# Designing a minibinder against a bacterial peptidase C39 domain

Our target came from a bacterial peptidase C39 domain-containing protein: MIKTYICVKQHDTTDCGAACLATVARAHGLRIPVTTIRQYAGTDRRGTNVLGMIEAAQHLGFEAKGVKGKLDALGQIPLPSIAHVTNGSLQHYVVIHRVTAKHITVADPARGIVKQTRDEFAAIWSGVLILLTPSATFRAGDQSVSVWRRLHSWRPCFSCCWVSP

Our starting point was this 64-residue minibinder: QNGLWRYILRQMVRNGKPTSELTPEDIEEILREAENSDDPLARREAAEIRKTGKFKIDFGPADQ

The site combined target strands, around E63–K68 and V128–P134, with helical A73 and Q76 and the loop I77–L79. The binder approached it with N2, with W5, L9 and M12 on its first helix, and with F59, G60 and A62 in its tail.

Nothing here was measured; every structure and every effect on binding was a computational prediction.

## 1. L9H + K17L + A62E

We begin with L9H + K17L + A62E, predicted to reduce binding relative to the start. Binder L9 had nestled among target E63, K65 and L131–T133, A62 had rested on G66 and V67, and K17 had grazed K65. The variant had no reliable placement. Polar groups at two nonpolar contacts may have been costly, but the substitutions could not be judged separately.

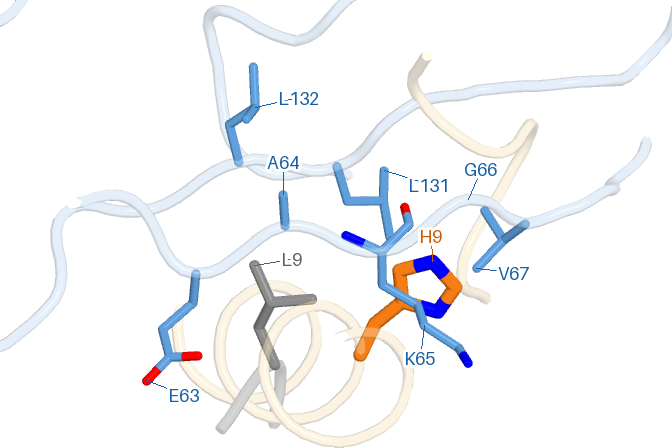
L9H laid onto the earlier pose near target E63, K65 and L131, with the old side chain gray, the new one orange and target residues blue. Here and below, any dashes link polar atoms that lie close in one sampled model; the discussion ignores those that don't recur across predictions.

## 2. I49F + G60E

With I49F + G60E, predicted binding went down. Binder I49, in the third helix, had made no lasting target contact, while G60 had formed a main-chain hydrogen bond with target K68. The docking became uncertain. A bulkier residue might have disturbed the fold, or glutamate might have strained the tail.

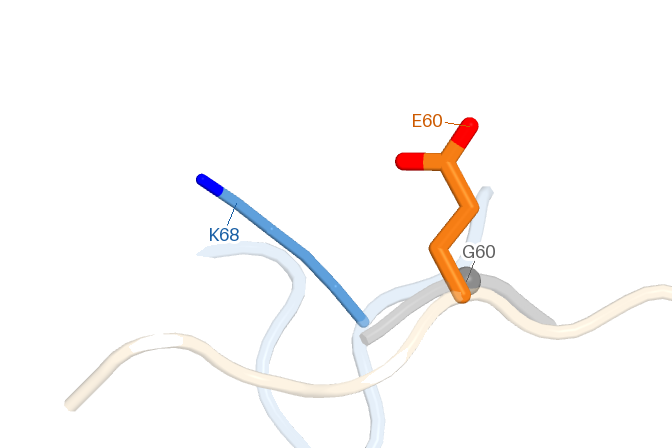
G60E beside target K68.

## 3. N2R + R6K + L9Q

The N2R + R6K + L9Q variant was dropped, as it was expected to bind worse. Binder N2 had touched target P78 and hydrogen-bonded to the backbone of L79, and R6 had skimmed T133–A136. No clear pose emerged. Glutamine plausibly suited target L131 and L132 less well than leucine had, though either companion could have contributed.

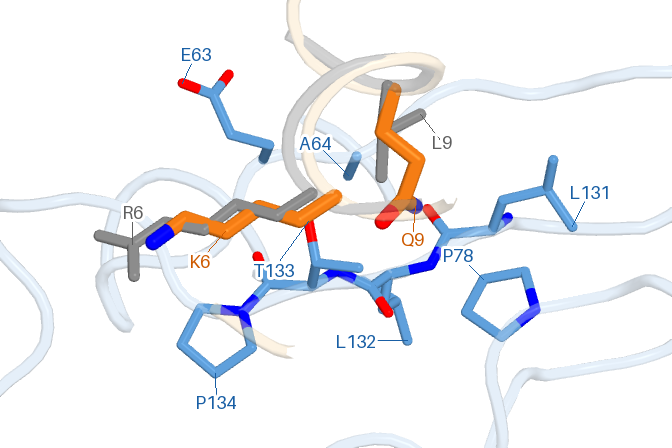
L9Q and R6K laid onto the earlier pose near target E63 and L131–P134.

## 4. R6T + L9R

Relative to the running best, still the starting design, R6T + L9R weakened the predicted association. The complex was again unresolved. Arginine might have paired with target E63, but it also brought a charge toward L131 and L132. Histidine, glutamine and arginine at binder position 9 together suggested a nonpolar preference, although none was tested alone.

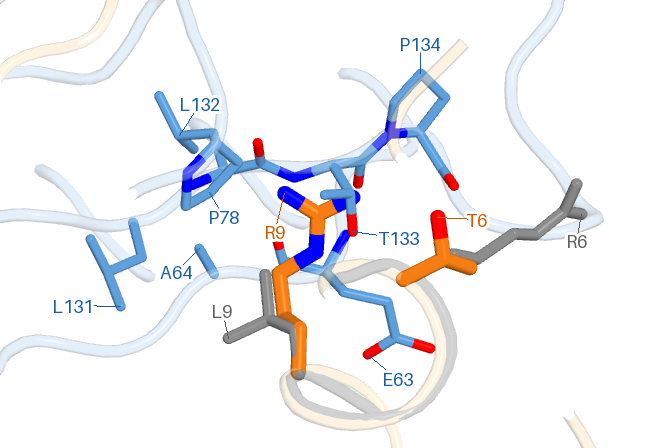
L9R and R6T laid onto the earlier pose near target E63 and L131–P134.

## 5. W5F

For W5F, the prediction was reduced binding. Binder W5 had lain against target Q76, I77, P78 and L131 and hydrogen-bonded to the backbone of Q76. Phenylalanine gave no dependable pose. It has a smaller ring and lacks the indole NH, so being aromatic was apparently not enough.

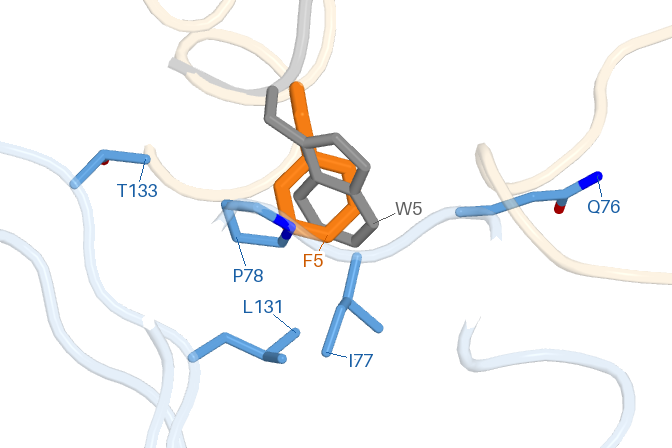
W5F laid onto the earlier pose near target Q76–P78 and L131.

## 6. F59L

With F59L, predicted binding went up, and this became the running best. In the binder's tail, F59 had reached target V67, G69, A73, I77 and L129. Leucine kept only V67, while binder R6 gained a hydrogen bond to the backbone of target P134. Perhaps the smaller hydrophobic side chain let the binder settle more comfortably, since the local contacts alone did not explain the gain.

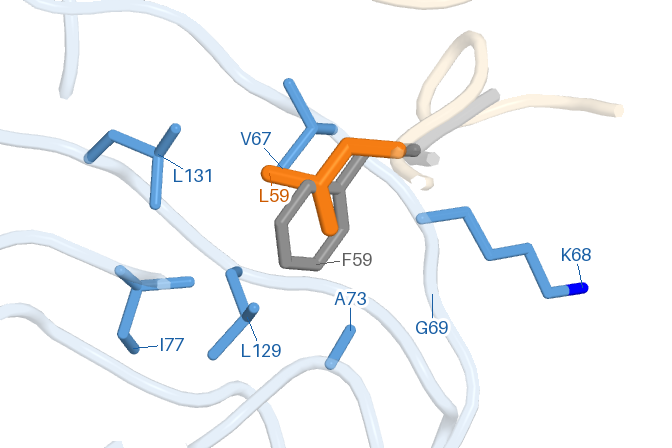
F59L among target V67, A73, I77 and L129.

## 7. V13Y + G60W + A62N

We set aside V13Y + G60W + A62N, which was predicted to bind far worse. Binder V13 had only brushed target E63 and A64, while G60 and A62 had held the tail along G66–K68. The model could no longer place the binder with confidence. Large rings may have crowded the interface, and asparagine may have been too polar beside target V67.

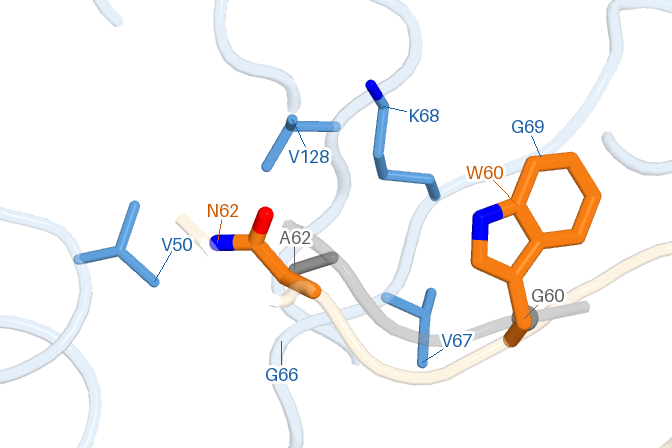
A62N and G60W near target G66–K68 and V128.

## 8. N2Y + D58Y + A62V

Against the running best, N2Y + D58Y + A62V greatly weakened the modelled association. Binder N2 had by then been resting on target T133, D58 had lightly touched A73 and Q76, and A62 had met G66 and V67. All three side chains grew, and no trustworthy pose remained to show which mattered.

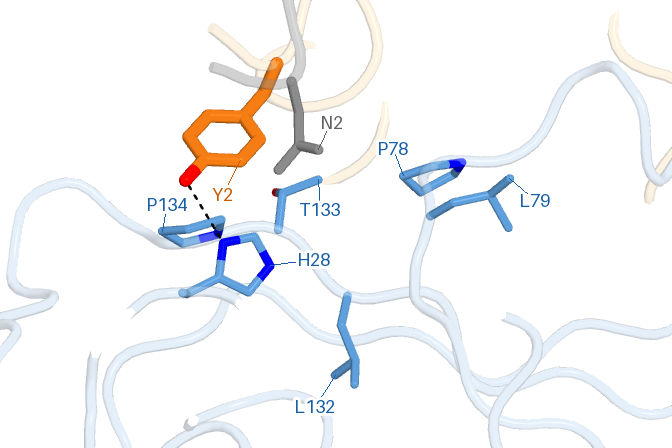
N2Y near target P78, L79 and T133.

## 9. N2K + K17E + P61K

The call on N2K + K17E + P61K was a large predicted reduction in binding. Besides the contact of binder N2 with target T133, K17 had been at the fringe of target K65, and P61 at that of K68. The binder's position became uncertain. Glutamate could have attracted K65, but lysine at 61 may have repelled K68 and loosened the tail.

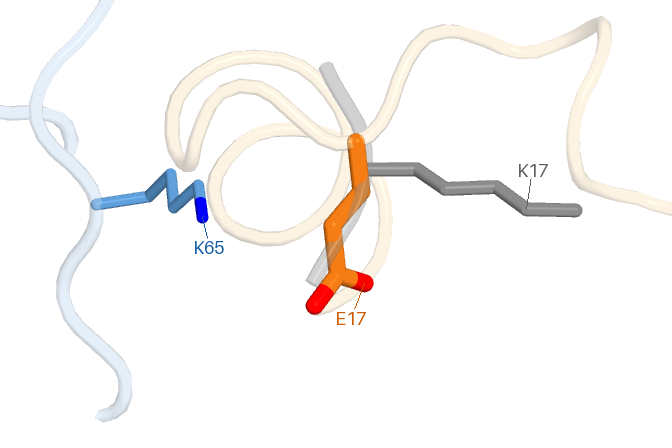
K17E laid onto the earlier pose beside target K65.

## 10. P18S

With P18S, predicted binding fell sharply. Binder P18 sat in a loop with no persistent target contact, yet the serine variant had no well-defined pose. Proline restricts the backbone, so an indirect effect in this particular sequence was possible, but the contacts offered no explanation.

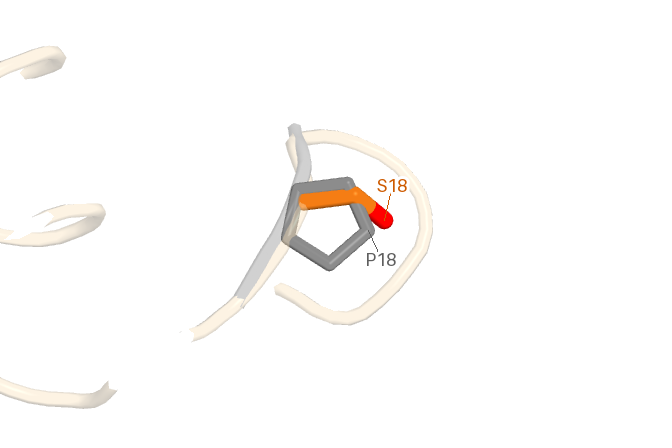
P18S laid onto the earlier pose, with no target residue close enough to draw.

## 11. W5F + R10M + K56I

The W5F + R10M + K56I variant was discarded, with far worse binding expected. Binder R10 had just reached target E63, and K56 had just reached Q76. No convincing complex formed. W5F had already been unfavorable alone, so losing the indole beside target Q76–P78 was a likely contributor, and the added hydrophobic residues brought no rescue.

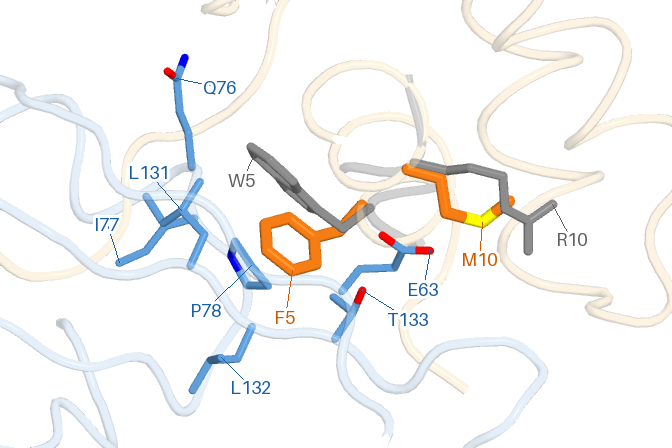
W5F and R10M laid onto the earlier pose near target E63, Q76–P78 and L131.

## 12. L59Q

Relative to the running best, L59Q weakened the predicted association considerably. Binder L59 had leaned on target V67, whereas glutamine left the pose unsettled. An amide probably found few partners on this greasy patch. Taken with F59L, this suggested that the position favored a hydrophobic side chain of moderate size.

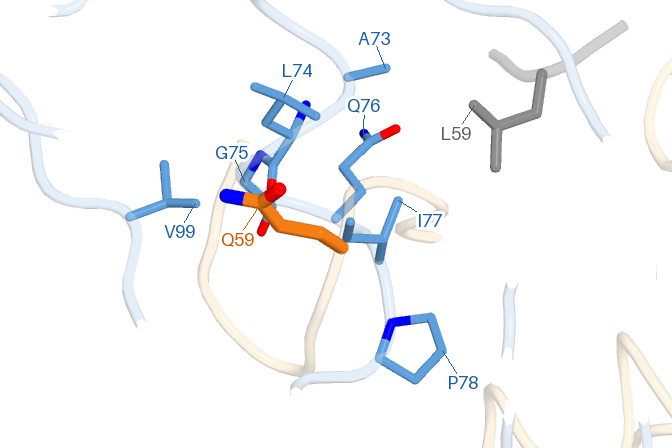
L59Q laid onto the earlier pose near target A73, Q76 and I77.

## 13. G60E

Then came G60E by itself, predicted to reduce binding greatly. Binder G60 had been bonded backbone to backbone with target K68, and glutamate gave no secure placement despite the nearby positive charge. Glycine may have supplied a backbone shape or close approach that a side chain prevented, which would also fit the variant containing G60W.

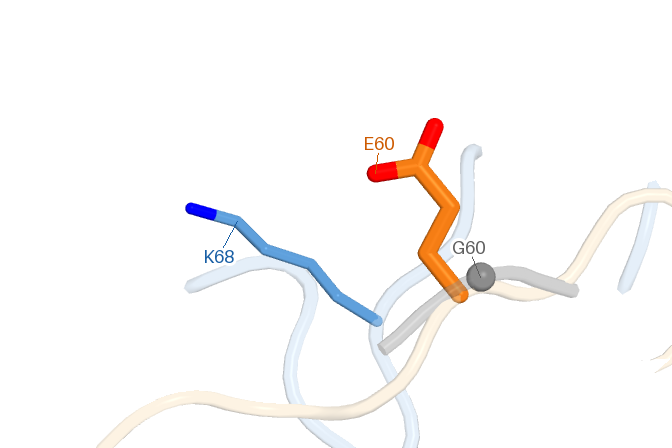
G60E next to target K68.

## 14. P18S + S20A + A62V

With P18S + S20A + A62V, predicted binding rose sharply, and all three entered the running best. Binder V62 kept alanine's contacts with target G66 and V67 and added V128, while L59 picked up A73. Binder S18 now grazed target K65, and position 20 still made no lasting contact.

Valine extending a nonpolar patch was an attractive explanation, but it was not isolated. A62V had also appeared in a much poorer variant, and P18S alone had fared badly, so their effects seemed to depend on the surrounding sequence.

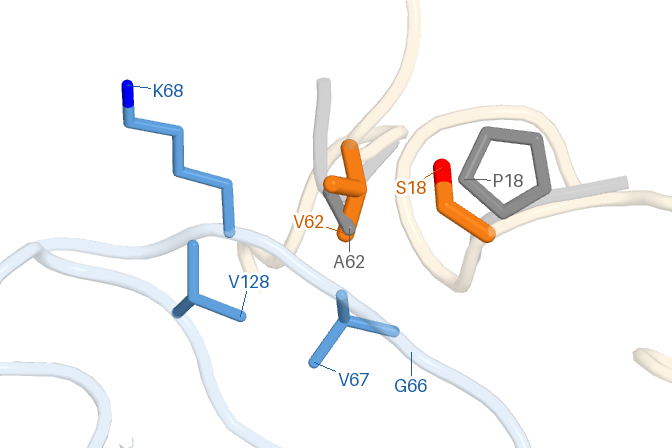
A62V and P18S, with target G66–K68 and V128.

## 15. W5Y + G60P

We left behind W5Y + G60P, computed to bind far worse. Binder W5 and G60 had hydrogen-bonded to the backbones of target Q76 and K68, respectively, and the variant could not be docked reliably. Tyrosine places its donor differently from tryptophan, while proline has no backbone NH and little flexibility. Either could have been responsible.

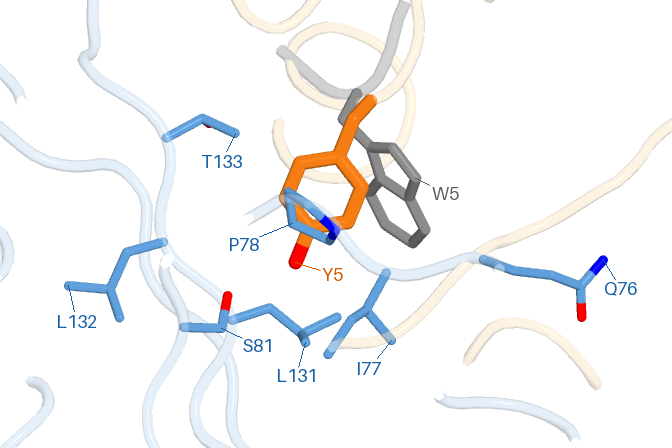
W5Y laid onto the earlier pose near target Q76–P78 and L131.

## 16. R10Y + M12L

Compared with the running best, R10Y + M12L weakened the predicted association. On the binder's first helix, Y10 still skimmed target E63, and L12 still lay against K65. Binder K17 gained a hydrogen bond from its backbone to K65, but L9 lost contact with target A64 and K65. The helix may have shifted, and removing arginine may have cost some attraction to E63.

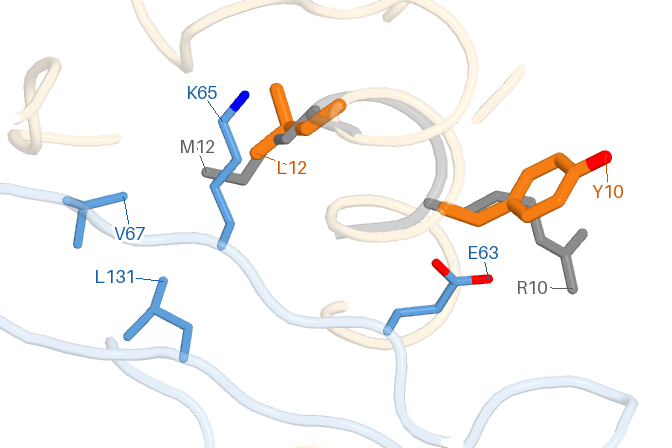
M12L and R10Y near target E63, K65, V67 and L131.

## 17. T23S + E45Q

The prediction for T23S + E45Q was enhanced binding, and both were kept. Neither binder position, 23 in a loop or 45 in the third helix, held a target contact before or after. Removing a negative charge or adjusting the loop may have helped indirectly, but the interface did not explain the gain.

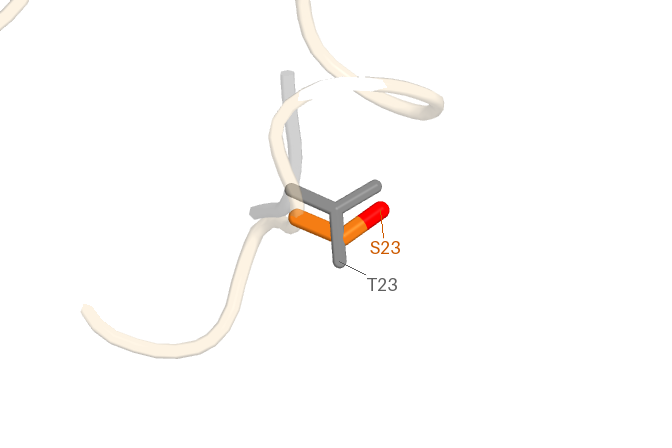
T23S, with no target residue near enough to draw.

## What this target wants

The best design overall carried P18S + S20A + T23S + E45Q + F59L + A62V. It had a confidently modelled interface and was predicted to bind far better than the start.

Its sequence was: QNGLWRYILRQMVRNGKSTAELSPEDIEEILREAENSDDPLARRQAAEIRKTGKFKIDLGPVDQ

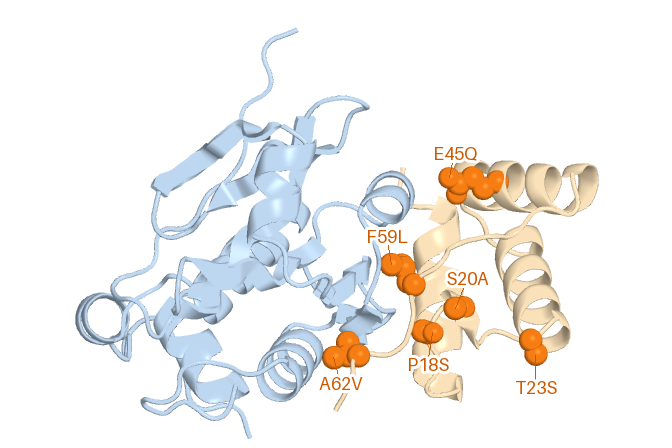
The final complex, with the target pale blue, the binder pale orange and side chains that differ from the start as orange spheres.

So what did the predictions favor? On the binder's first helix, they favored tryptophan at 5, covering target Q76–P78 and L131 and hydrogen-bonding to the Q76 backbone. They also favored leucine at 9, across target E63–K65 and L131–T133, although its replacements always came with other changes. Binder M12 against target K65, and N2 at P78 and L79, were retained but never tested alone.

In the tail, they favored leucine at 59 against target V67 and A73, and glycine at 60 for the main-chain bond to K68. A small hydrophobic residue suited 62, with valine reaching G66, V67 and V128. Binder K56 and I57 added contacts with target Q76, the former through a backbone hydrogen bond.

The predictions argued against smaller aromatics at 5, polar or charged residues at 9, 59 and 62, and replacing glycine at 60. Positions away from the interface mattered too, so each substitution was best judged within the whole sequence that carried it.